The target was a cupin type-2 domain-containing protein from Gammaproteobacteria.

Target sequence: MEQTNVAKQWAGRGFSCAIWTDPPGRVWADFVHDADEIVMLIDGEIEVSFRGRTLHPQPGEEVLIPAGTSHTVRNIGKTTNHWYCGYRLARSE

Starting antibody Fv, numbered sequentially along each chain: VH: QVQLVQSGAEVKKTGSSVKVSCKASGYGETIDNVHWVRQAPGQALEWMGHFDDEKDEAKYNDKFKGRVTLTVDRSMSTAYMELSSLRSEDTAMYYCKTDGPGVAYWGQGTMVTVSS VL: DIVMTQSPDSLAVSLGERATINCKSSQSLFNPISLINYLTWYQQKPGQPPKLLIYWALFRASGVPDRFSGSGSGTDFTLTISSLQAEDVAVYYCQNGYKSPLTFGQGTKVEIK

Predicted structure:
Amino acid sequence: MEQTNVAKQWAGRGFSCAIWTDPPGRVWADFVHDADEIVMLIDGEIEVSFRGRTLHPQPGEEVLIPAGTSHTVRNIGKTTNHWYCGYRLARSE
Amino acid sequence: QVQLVQSGAEVKKTGSSVKVSCKASGYGETIDNVHWVRQAPGQALEWMGHFDDEKDEAKYNDKFKGRVTLTVDRSMSTAYMELSSLRSEDTAMYYCKTDGPGVAYWGQGTMVTVSS
Amino acid sequence: DIVMTQSPDSLAVSLGERATINCKSSQSLFNPISLINYLTWYQQKPGQPPKLLIYWALFRASGVPDRFSGSGSGTDFTLTISSLQAEDVAVYYCQNGYKSPLTFGQGTKVEIK
């Protein structure tokens, strides 16, 4: 799905939409963000872990990571992967 | 988690070249999309360029106009910045950095002193 | 080139008081596809490399205290320290992350009044 289409869908839900690229073996361990986050694989392989869960979403499957939740993202594949990252734009203050 | 370790301080003469290394270490880390930033003593930060690993090419600040060459040795997890035709105004602290989601990793800096 | 202009150049604030730093870009840093403003804030203490505070104008980096916040969009951005602490004495930089060259502001020095 092209970024323009995903970006429009996510914008309608109040989320930004950027692409992130990880080489094989990249680990982003124990990250915490102030906003809800959507992660969605474009190609390659990805592992997402939070709250004692470990997920291996397929391309196009969204993973919602609530604000304030420690999470880990890994490229468990043998190739460079690409994935969408969206943050909820409106903060509850 | 990720450390960027830069080569040691250098003293160079005007007209010569310097090559600064930046080695990534840490669990599961490779050198990827490294930016180079310098800071003259008492001055602001200045972006020099970055190496785009996916495209296997560098992008430069035109201010340096062909004097900067950025390369990567992936087998050594090391990025390099070479600055040629050194001038006294190139005296600065040189930093490498790489970015992650919500995090930035900076090298410790390499002081390059250029004298006539 | 996108010119990044910070104000003020220096700022003295009493402990526990609010510090406000402004950053203005000569061109919009907003991408209408991603809905991201590509503006980054850094803190730099003497003798240290810069430290990431705020990315994409709004989001606090992991481990950055809650007293730091970013706001703004387009060409006008603000870093706020809600209750200044002694360890916040530093120079603060904004950076354009949208288009090369990825220019920095001139810096704002924050001191205890």

All structures and outcomes below come from computed predictions of the interface, not from measurements.

## Step 1: heavy-chain D32E

Heavy-chain D32E ranked lower than the starting design, which remained the baseline. In CDR-H1, Asp32 had rested against target Pro23 and formed a salt bridge with target Arg26. Glutamate kept only the proline contact. Heavy-chain Thr30 also lost its backbone hydrogen bond to Arg26, although heavy-chain Glu54 gained a hydrogen bond to target Thr21. With the charge unchanged, the extra side-chain length may have fitted less well.

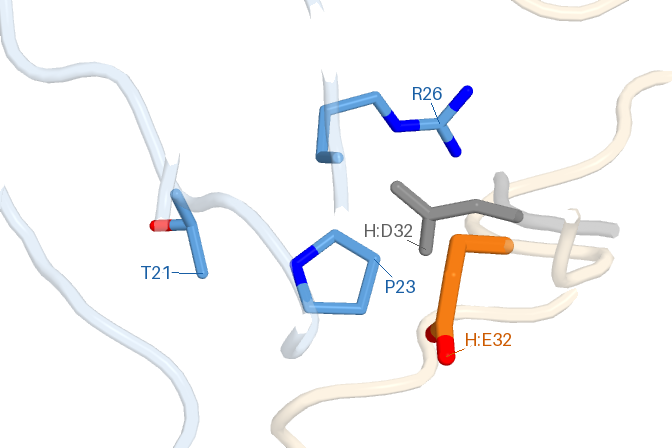
Heavy-chain D32E near target Thr21, Pro23 and Arg26, with the old side chain gray, the new one orange and target residues blue. Only one of the repeated predictions is pictured each time, with dashes for its possible hydrogen bonds; the text follows the consensus of the predictions, so the two can differ.

## Step 2: heavy-chain D99E

Heavy-chain D99E scored level with the baseline and was not kept. Either acid at this CDR-H3 position only grazed target Trp20 and Trp28, so the longer side chain added no useful contact.

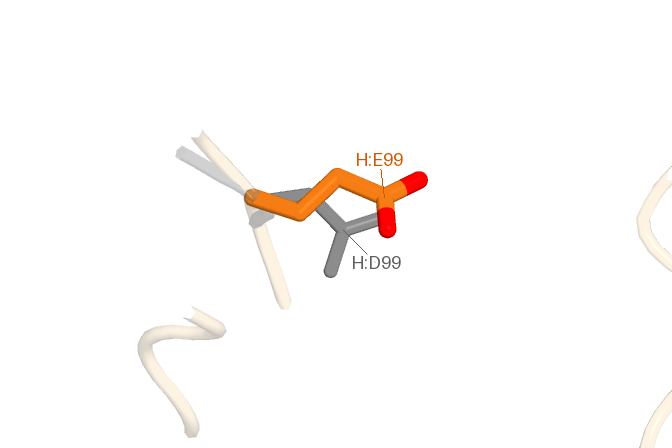
Heavy-chain D99E, with no target residue close enough to be drawn.

## Step 3: light-chain S62W

Light-chain S62W left the ranking essentially unchanged and was set aside. Ser62, in CDR-L2, had hydrogen-bonded to the backbone of target Val32, whereas tryptophan leaned against that residue. The nonpolar contact apparently just offset the lost bond.

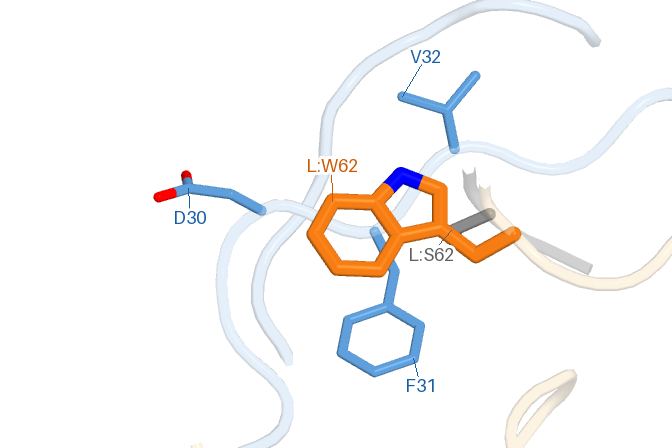
Light-chain S62W beside target Asp30, Phe31 and Val32.

## Step 4: light-chain S62M

Light-chain S62M was predicted to boost binding and became the baseline. Methionine gave up the same hydrogen bond but reached target Phe31, while heavy-chain Pro101 lost contact with target Trp83. A flexible nonpolar side chain may suit this exposed aromatic loop residue better than a small serine or a rigid tryptophan.

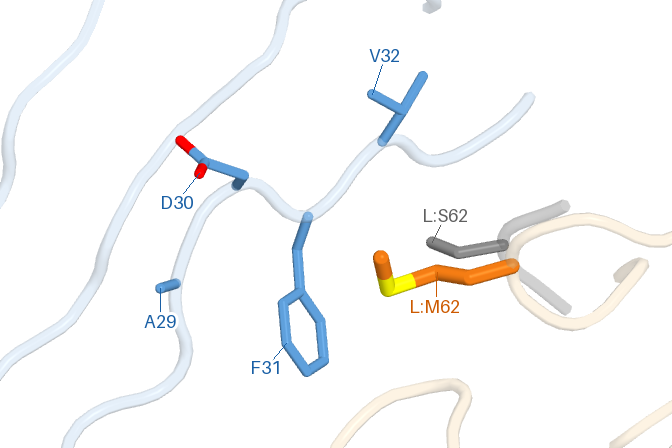
Light-chain S62M beside target Ala29, Asp30, Phe31 and Val32.

## Step 5: heavy-chain E54I and light-chain I33E/I36V/R60Q

Heavy-chain E54I with light-chain I33E/I36V/R60Q scored far below the baseline and was dropped. The complex could not be modelled reliably. Previously, heavy-chain Glu54 had hydrogen-bonded to target His82, and light-chain Arg60 had formed a salt bridge with target Asp34. Light-chain Ile33 had touched target Gln3, and Ile36 target Ser16 and Ala18. Removing both charged partners may have been costly, but no single change could be blamed.

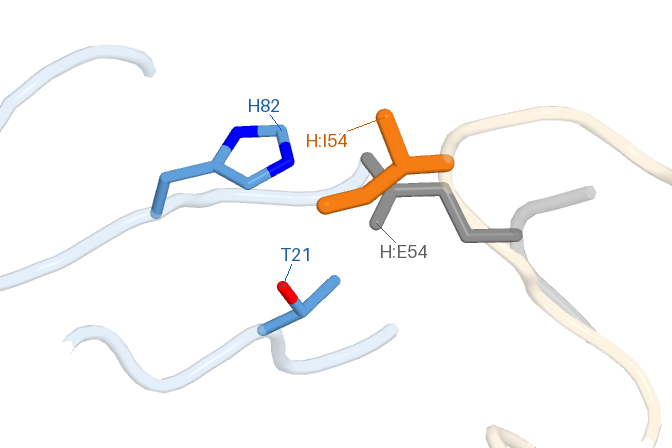
Heavy-chain E54I near target Thr21 and His82.

## Step 6: heavy-chain D32E

Heavy-chain D32E, now tried with light-chain Met62 present, was again disfavored by the calculation and discarded. This time glutamate kept the salt bridge and lay against both target Pro23 and Arg26, while heavy-chain Glu54 lost its close packing with target His82. A broken salt bridge therefore could not explain both results. The shorter aspartate may better preserve the surrounding fit.

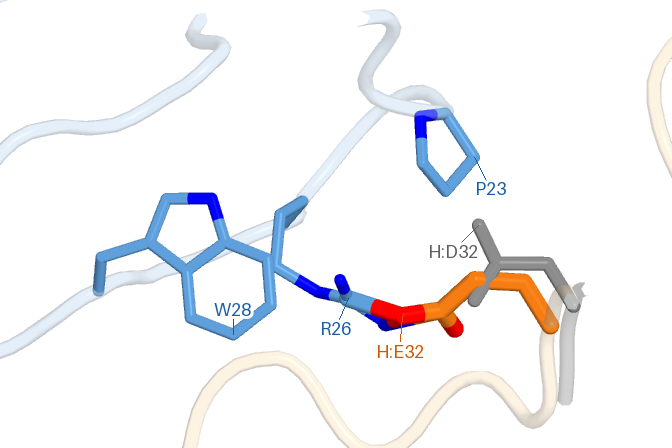
Heavy-chain D32E near target Pro23, Arg26 and Trp28.

## Step 7: light-chain R60Y

Light-chain R60Y was predicted to diminish binding sharply, so arginine stayed. The salt bridge from this CDR-L2 position to target Asp34 disappeared, and tyrosine made only marginal contact. This suggested that the acidic loop residue needs a positive partner, which a neutral ring cannot supply.

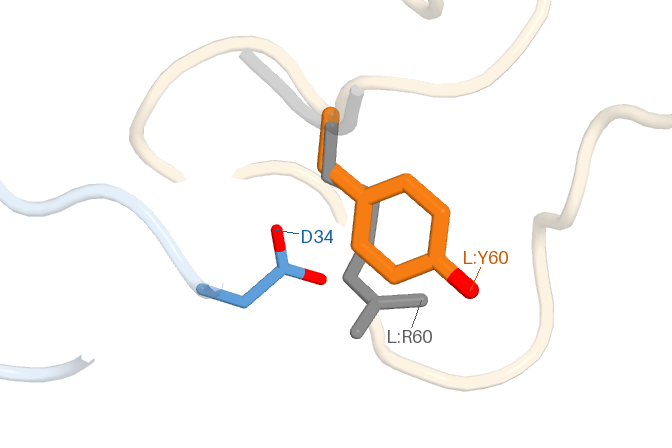
Light-chain R60Y opposite target Asp34.

## Step 8: heavy-chain E54S/G100L and light-chain I33L/W56A

The calculation strongly disfavored heavy-chain E54S/G100L with light-chain I33L/W56A, and the baseline stood. No dependable binding arrangement emerged. The changes shortened the heavy-chain partner of target His82 and removed the light-chain ring that had covered target Ala18 and Tyr87. They also added bulk at heavy-chain Gly100, near target Trp20 and Trp28, and reshaped the light-chain contact with target Gln3. Lost packing and crowding were both plausible causes.

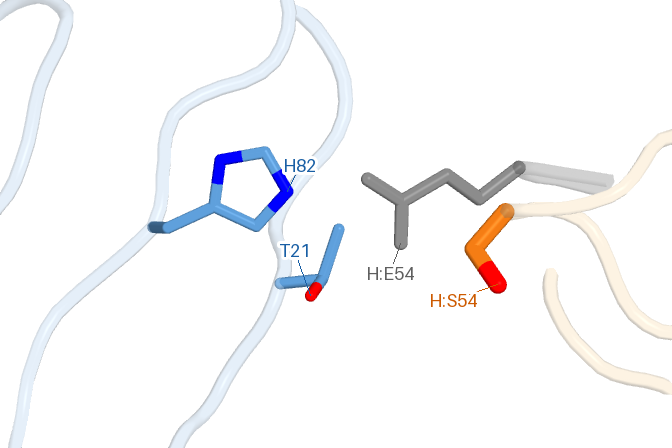
Heavy-chain E54S near target Thr21 and His82, with the variant laid onto the earlier design's pose.

## Step 9: heavy-chain P101G and light-chain L35K/I36L/Y38H

Heavy-chain P101G with light-chain L35K/I36L/Y38H ranked much lower and was rejected. Its placement on the target was uncertain. Pro101, in CDR-H3, had nestled among target Trp20, Trp28 and Phe31, and glycine offers neither its nonpolar surface nor its rigidity. In CDR-L1, lysine put a charge where Leu35 had met target Ala11 and Leu89. Light-chain Ile36 had contacted target Ser16 and Ala18, while Tyr38 had no consistent partner. The individual effects could not be separated.

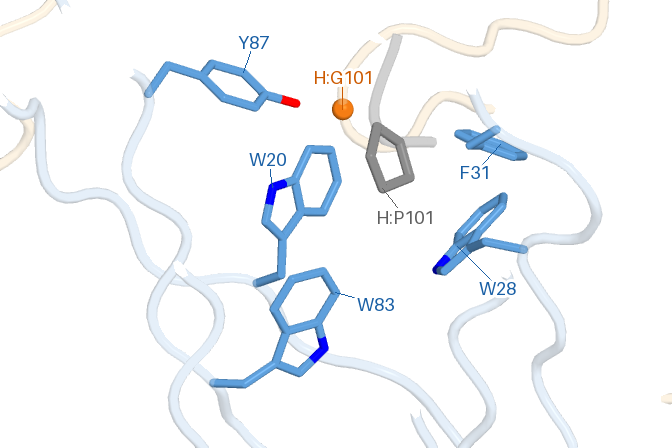
Heavy-chain P101G among target Trp20, Trp28, Phe31, Trp83 and Tyr87, with the variant laid onto the earlier design's pose.

## Step 10: light-chain W56Y

Light-chain W56Y scored above the baseline and replaced it. The smaller CDR-L2 ring stayed against target Tyr87 but no longer reached target Ala18. On the heavy chain, Pro101 regained target Trp83, Gln1 hydrogen-bonded to the backbone of target Ala29, and Glu54 shifted its packing from target His82 to Thr21. Tyrosine may have preserved the aromatic contact while letting the heavy chain settle more closely.

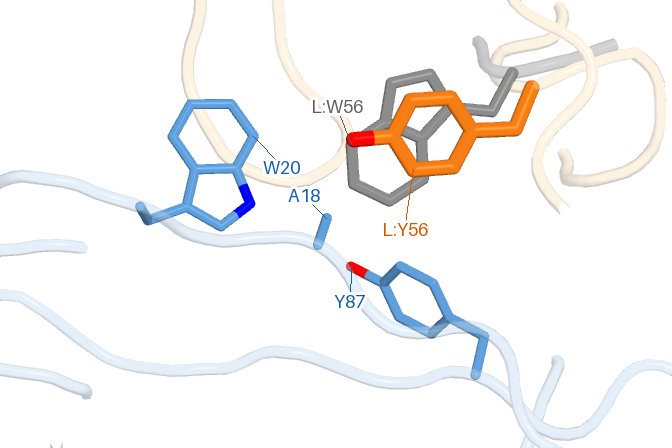
Light-chain W56Y near target Ala18, Trp20 and Tyr87.

## Step 11: heavy-chain T30S

Heavy-chain T30S was expected neither to help nor to hurt, and threonine was retained. Serine kept the CDR-H1 contact with target Pro23 but lost the backbone hydrogen bond to target Arg26. Light-chain Arg60 meanwhile drew closer to target Asp34. Threonine's methyl group appeared to matter little.

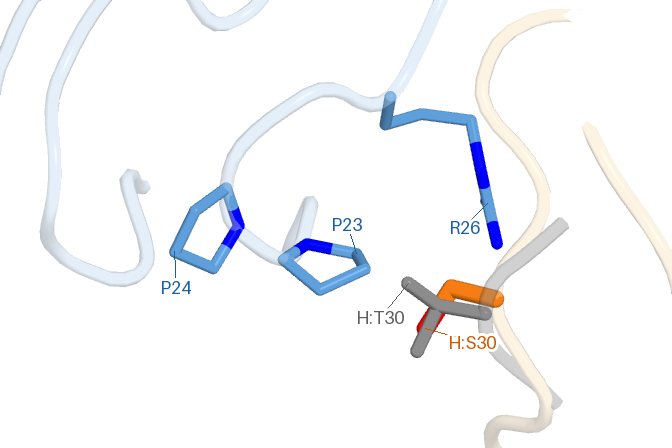
Heavy-chain T30S beside target Pro23, Pro24 and Arg26.

## Step 12: heavy-chain G28A/T30R/G100L and light-chain Y56K

Heavy-chain G28A/T30R/G100L with light-chain Y56K was expected to hurt substantially and was not adopted. The prediction gave no trustworthy pose. Heavy-chain Gly28 had skirted target Gly25, Arg26 and Val27, and Gly100 target Trp20 and Trp28, so added bulk may have crowded either site. Arginine at heavy-chain position 30 could have repelled target Arg26, and light-chain Lys56 removed a ring that had faced target Tyr87. None of these explanations was tested alone.

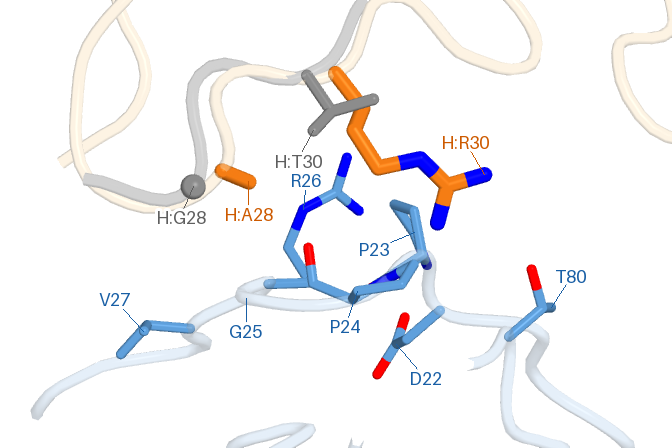
Heavy-chain G28A/T30R near target Pro23, Gly25, Arg26 and Val27, with the variant laid onto the earlier design's pose.

## Step 13: heavy-chain G102K

Heavy-chain G102K ranked far lower, and the baseline was unchanged. Gly102, in CDR-H3, had only brushed target His33 and Tyr87. Lysine contacted target Phe31 and His33, hydrogen-bonded to His33 and His71, and formed a salt bridge with Glu37. These added contacts did not explain the decline. Burying a charge or losing glycine's backbone freedom may have outweighed them.

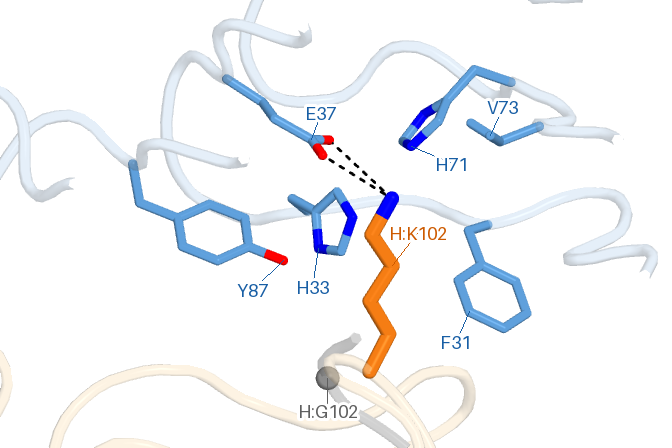
Heavy-chain G102K among target Phe31, His33, Glu37, His71 and Tyr87.

## Step 14: light-chain F59Q

Light-chain F59Q scored below the baseline and was abandoned. Phe59, in CDR-L2, had lain against target Ala35 and Tyr87, whereas glutamine met Leu89 instead. Heavy-chain Gln1, Thr30 and Glu54 also lost contacts with target Ala29, Pro23 and Thr21, respectively. A polar amide was probably a poor substitute for a ring on this largely nonpolar patch.

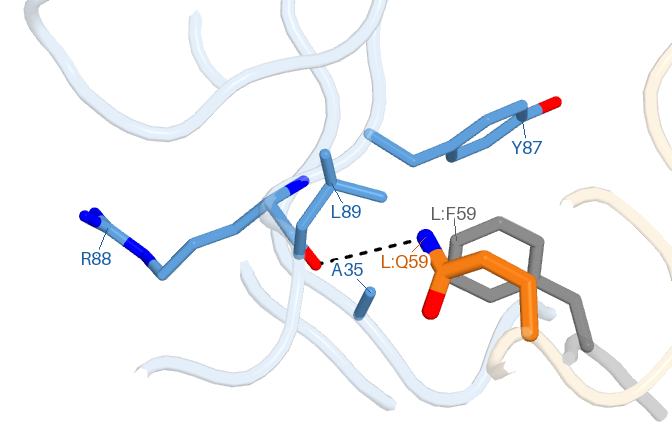
Light-chain F59Q near target Ala35, Tyr87, Arg88 and Leu89.

## Step 15: heavy-chain G102N and light-chain I33W/F59M/M62R

Heavy-chain G102N with light-chain I33W/F59M/M62R was heavily disfavored and not carried forward. Its binding mode was unresolved. The set again replaced the heavy-chain glycine near target His33 and the light-chain ring beside target Tyr87. It also put a charge where light-chain Met62 had met target Phe31, and enlarged light-chain Ile33 near target Ala7. The result was consistent with steps 13 and 14 but isolated no cause.

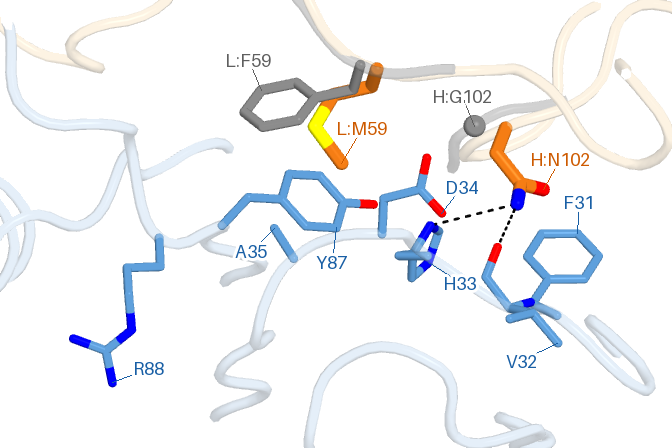
Light-chain F59M and heavy-chain G102N near target Phe31, His33, Ala35 and Tyr87.

## Step 16: heavy-chain E29M/A104S and light-chain I33L/L102Y

Heavy-chain E29M/A104S with light-chain I33L/L102Y ranked higher and became the baseline. Heavy-chain Glu29 had by now lost its initial salt bridge to target Arg26, and methionine only skimmed that residue. Light-chain Leu33, like isoleucine, scarcely reached target Ala7. The other changed positions, in CDR-H3 and CDR-L3, had no steady target contact before or after.

The new contacts arose nearby in CDR-H1. Tyr27 met target Val27, Gly28 formed a backbone-to-backbone hydrogen bond with it, and Thr30 pressed against target Arg26, while heavy-chain Gln1 lost its bond to target Ala29. A better-seated loop may explain the gain, though no single change could be credited.

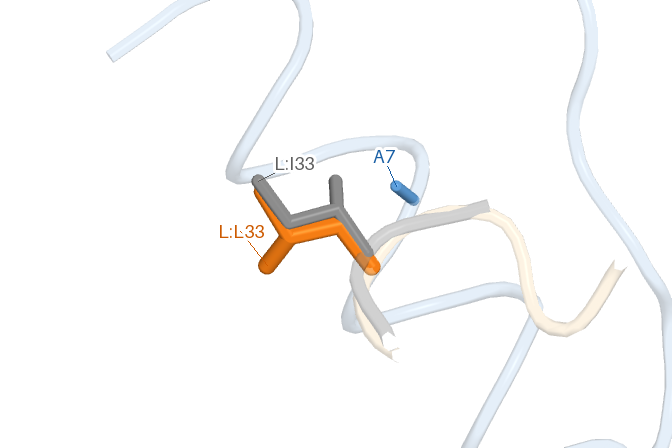
Light-chain I33L near target Ala7.

## The resulting design and what the predictions favor

The best design overall carried heavy-chain E29M/A104S and light-chain I33L/W56Y/S62M/L102Y. It ranked far above the start, with a confidently predicted interface.

Final sequence: VH: QVQLVQSGAEVKKTGSSVKVSCKASGYGMTIDNVHWVRQAPGQALEWMGHFDDEKDEAKYNDKFKGRVTLTVDRSMSTAYMELSSLRSEDTAMYYCKTDGPGVSYWGQGTMVTVSS VL: DIVMTQSPDSLAVSLGERATINCKSSQSLFNPLSLINYLTWYQQKPGQPPKLLIYYALFRAMGVPDRFSGSGSGTDFTLTISSLQAEDVAVYYCQNGYKSPYTFGQGTKVEIK

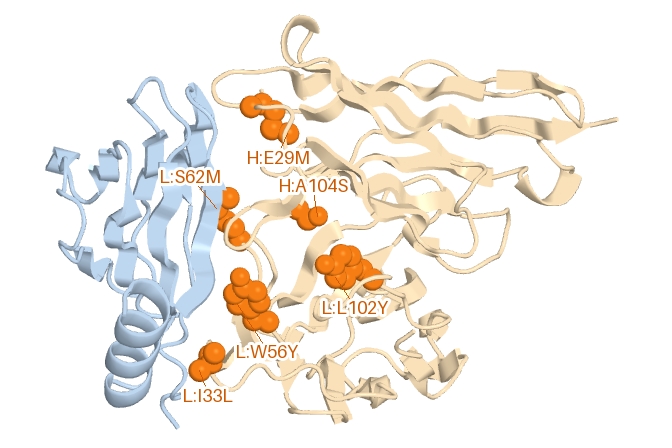
The whole final complex, with the target pale blue, the binder pale orange and side chains that differ from the start as orange spheres.

The predictions favored nonpolar coverage of the target's aromatic residues. Heavy-chain Pro101 and Val103 together covered Trp20, Trp28, Phe31 and Trp83, and a flexible light-chain Met62 suited Phe31 and Val32. Target Tyr87 was met by light-chain Tyr55, Tyr56 and Phe59, with tyrosine preferred over tryptophan at 56 and phenylalanine over glutamine at 59.

Around these contacts, the calculation favored light-chain Arg60 opposite target Asp34 and a short acid, heavy-chain Asp32, opposite target Arg26. The final model also held hydrogen bonds from heavy-chain Glu54 to target Thr21 and His82, and backbone pairing of heavy-chain Gly28 with target Val27 and light-chain Ser34 with target Cys17. Light-chain Leu35 and Ile36 added nonpolar contacts. None of these positions was changed alone.

The predictions argued against lengthening heavy-chain Asp32, replacing light-chain Arg60 with a neutral ring, making light-chain position 59 polar, or putting lysine at heavy-chain Gly102, despite the contacts it added. Combined changes that removed established contacts were also disfavored, whereas the favored combination altered only positions with little or no contact.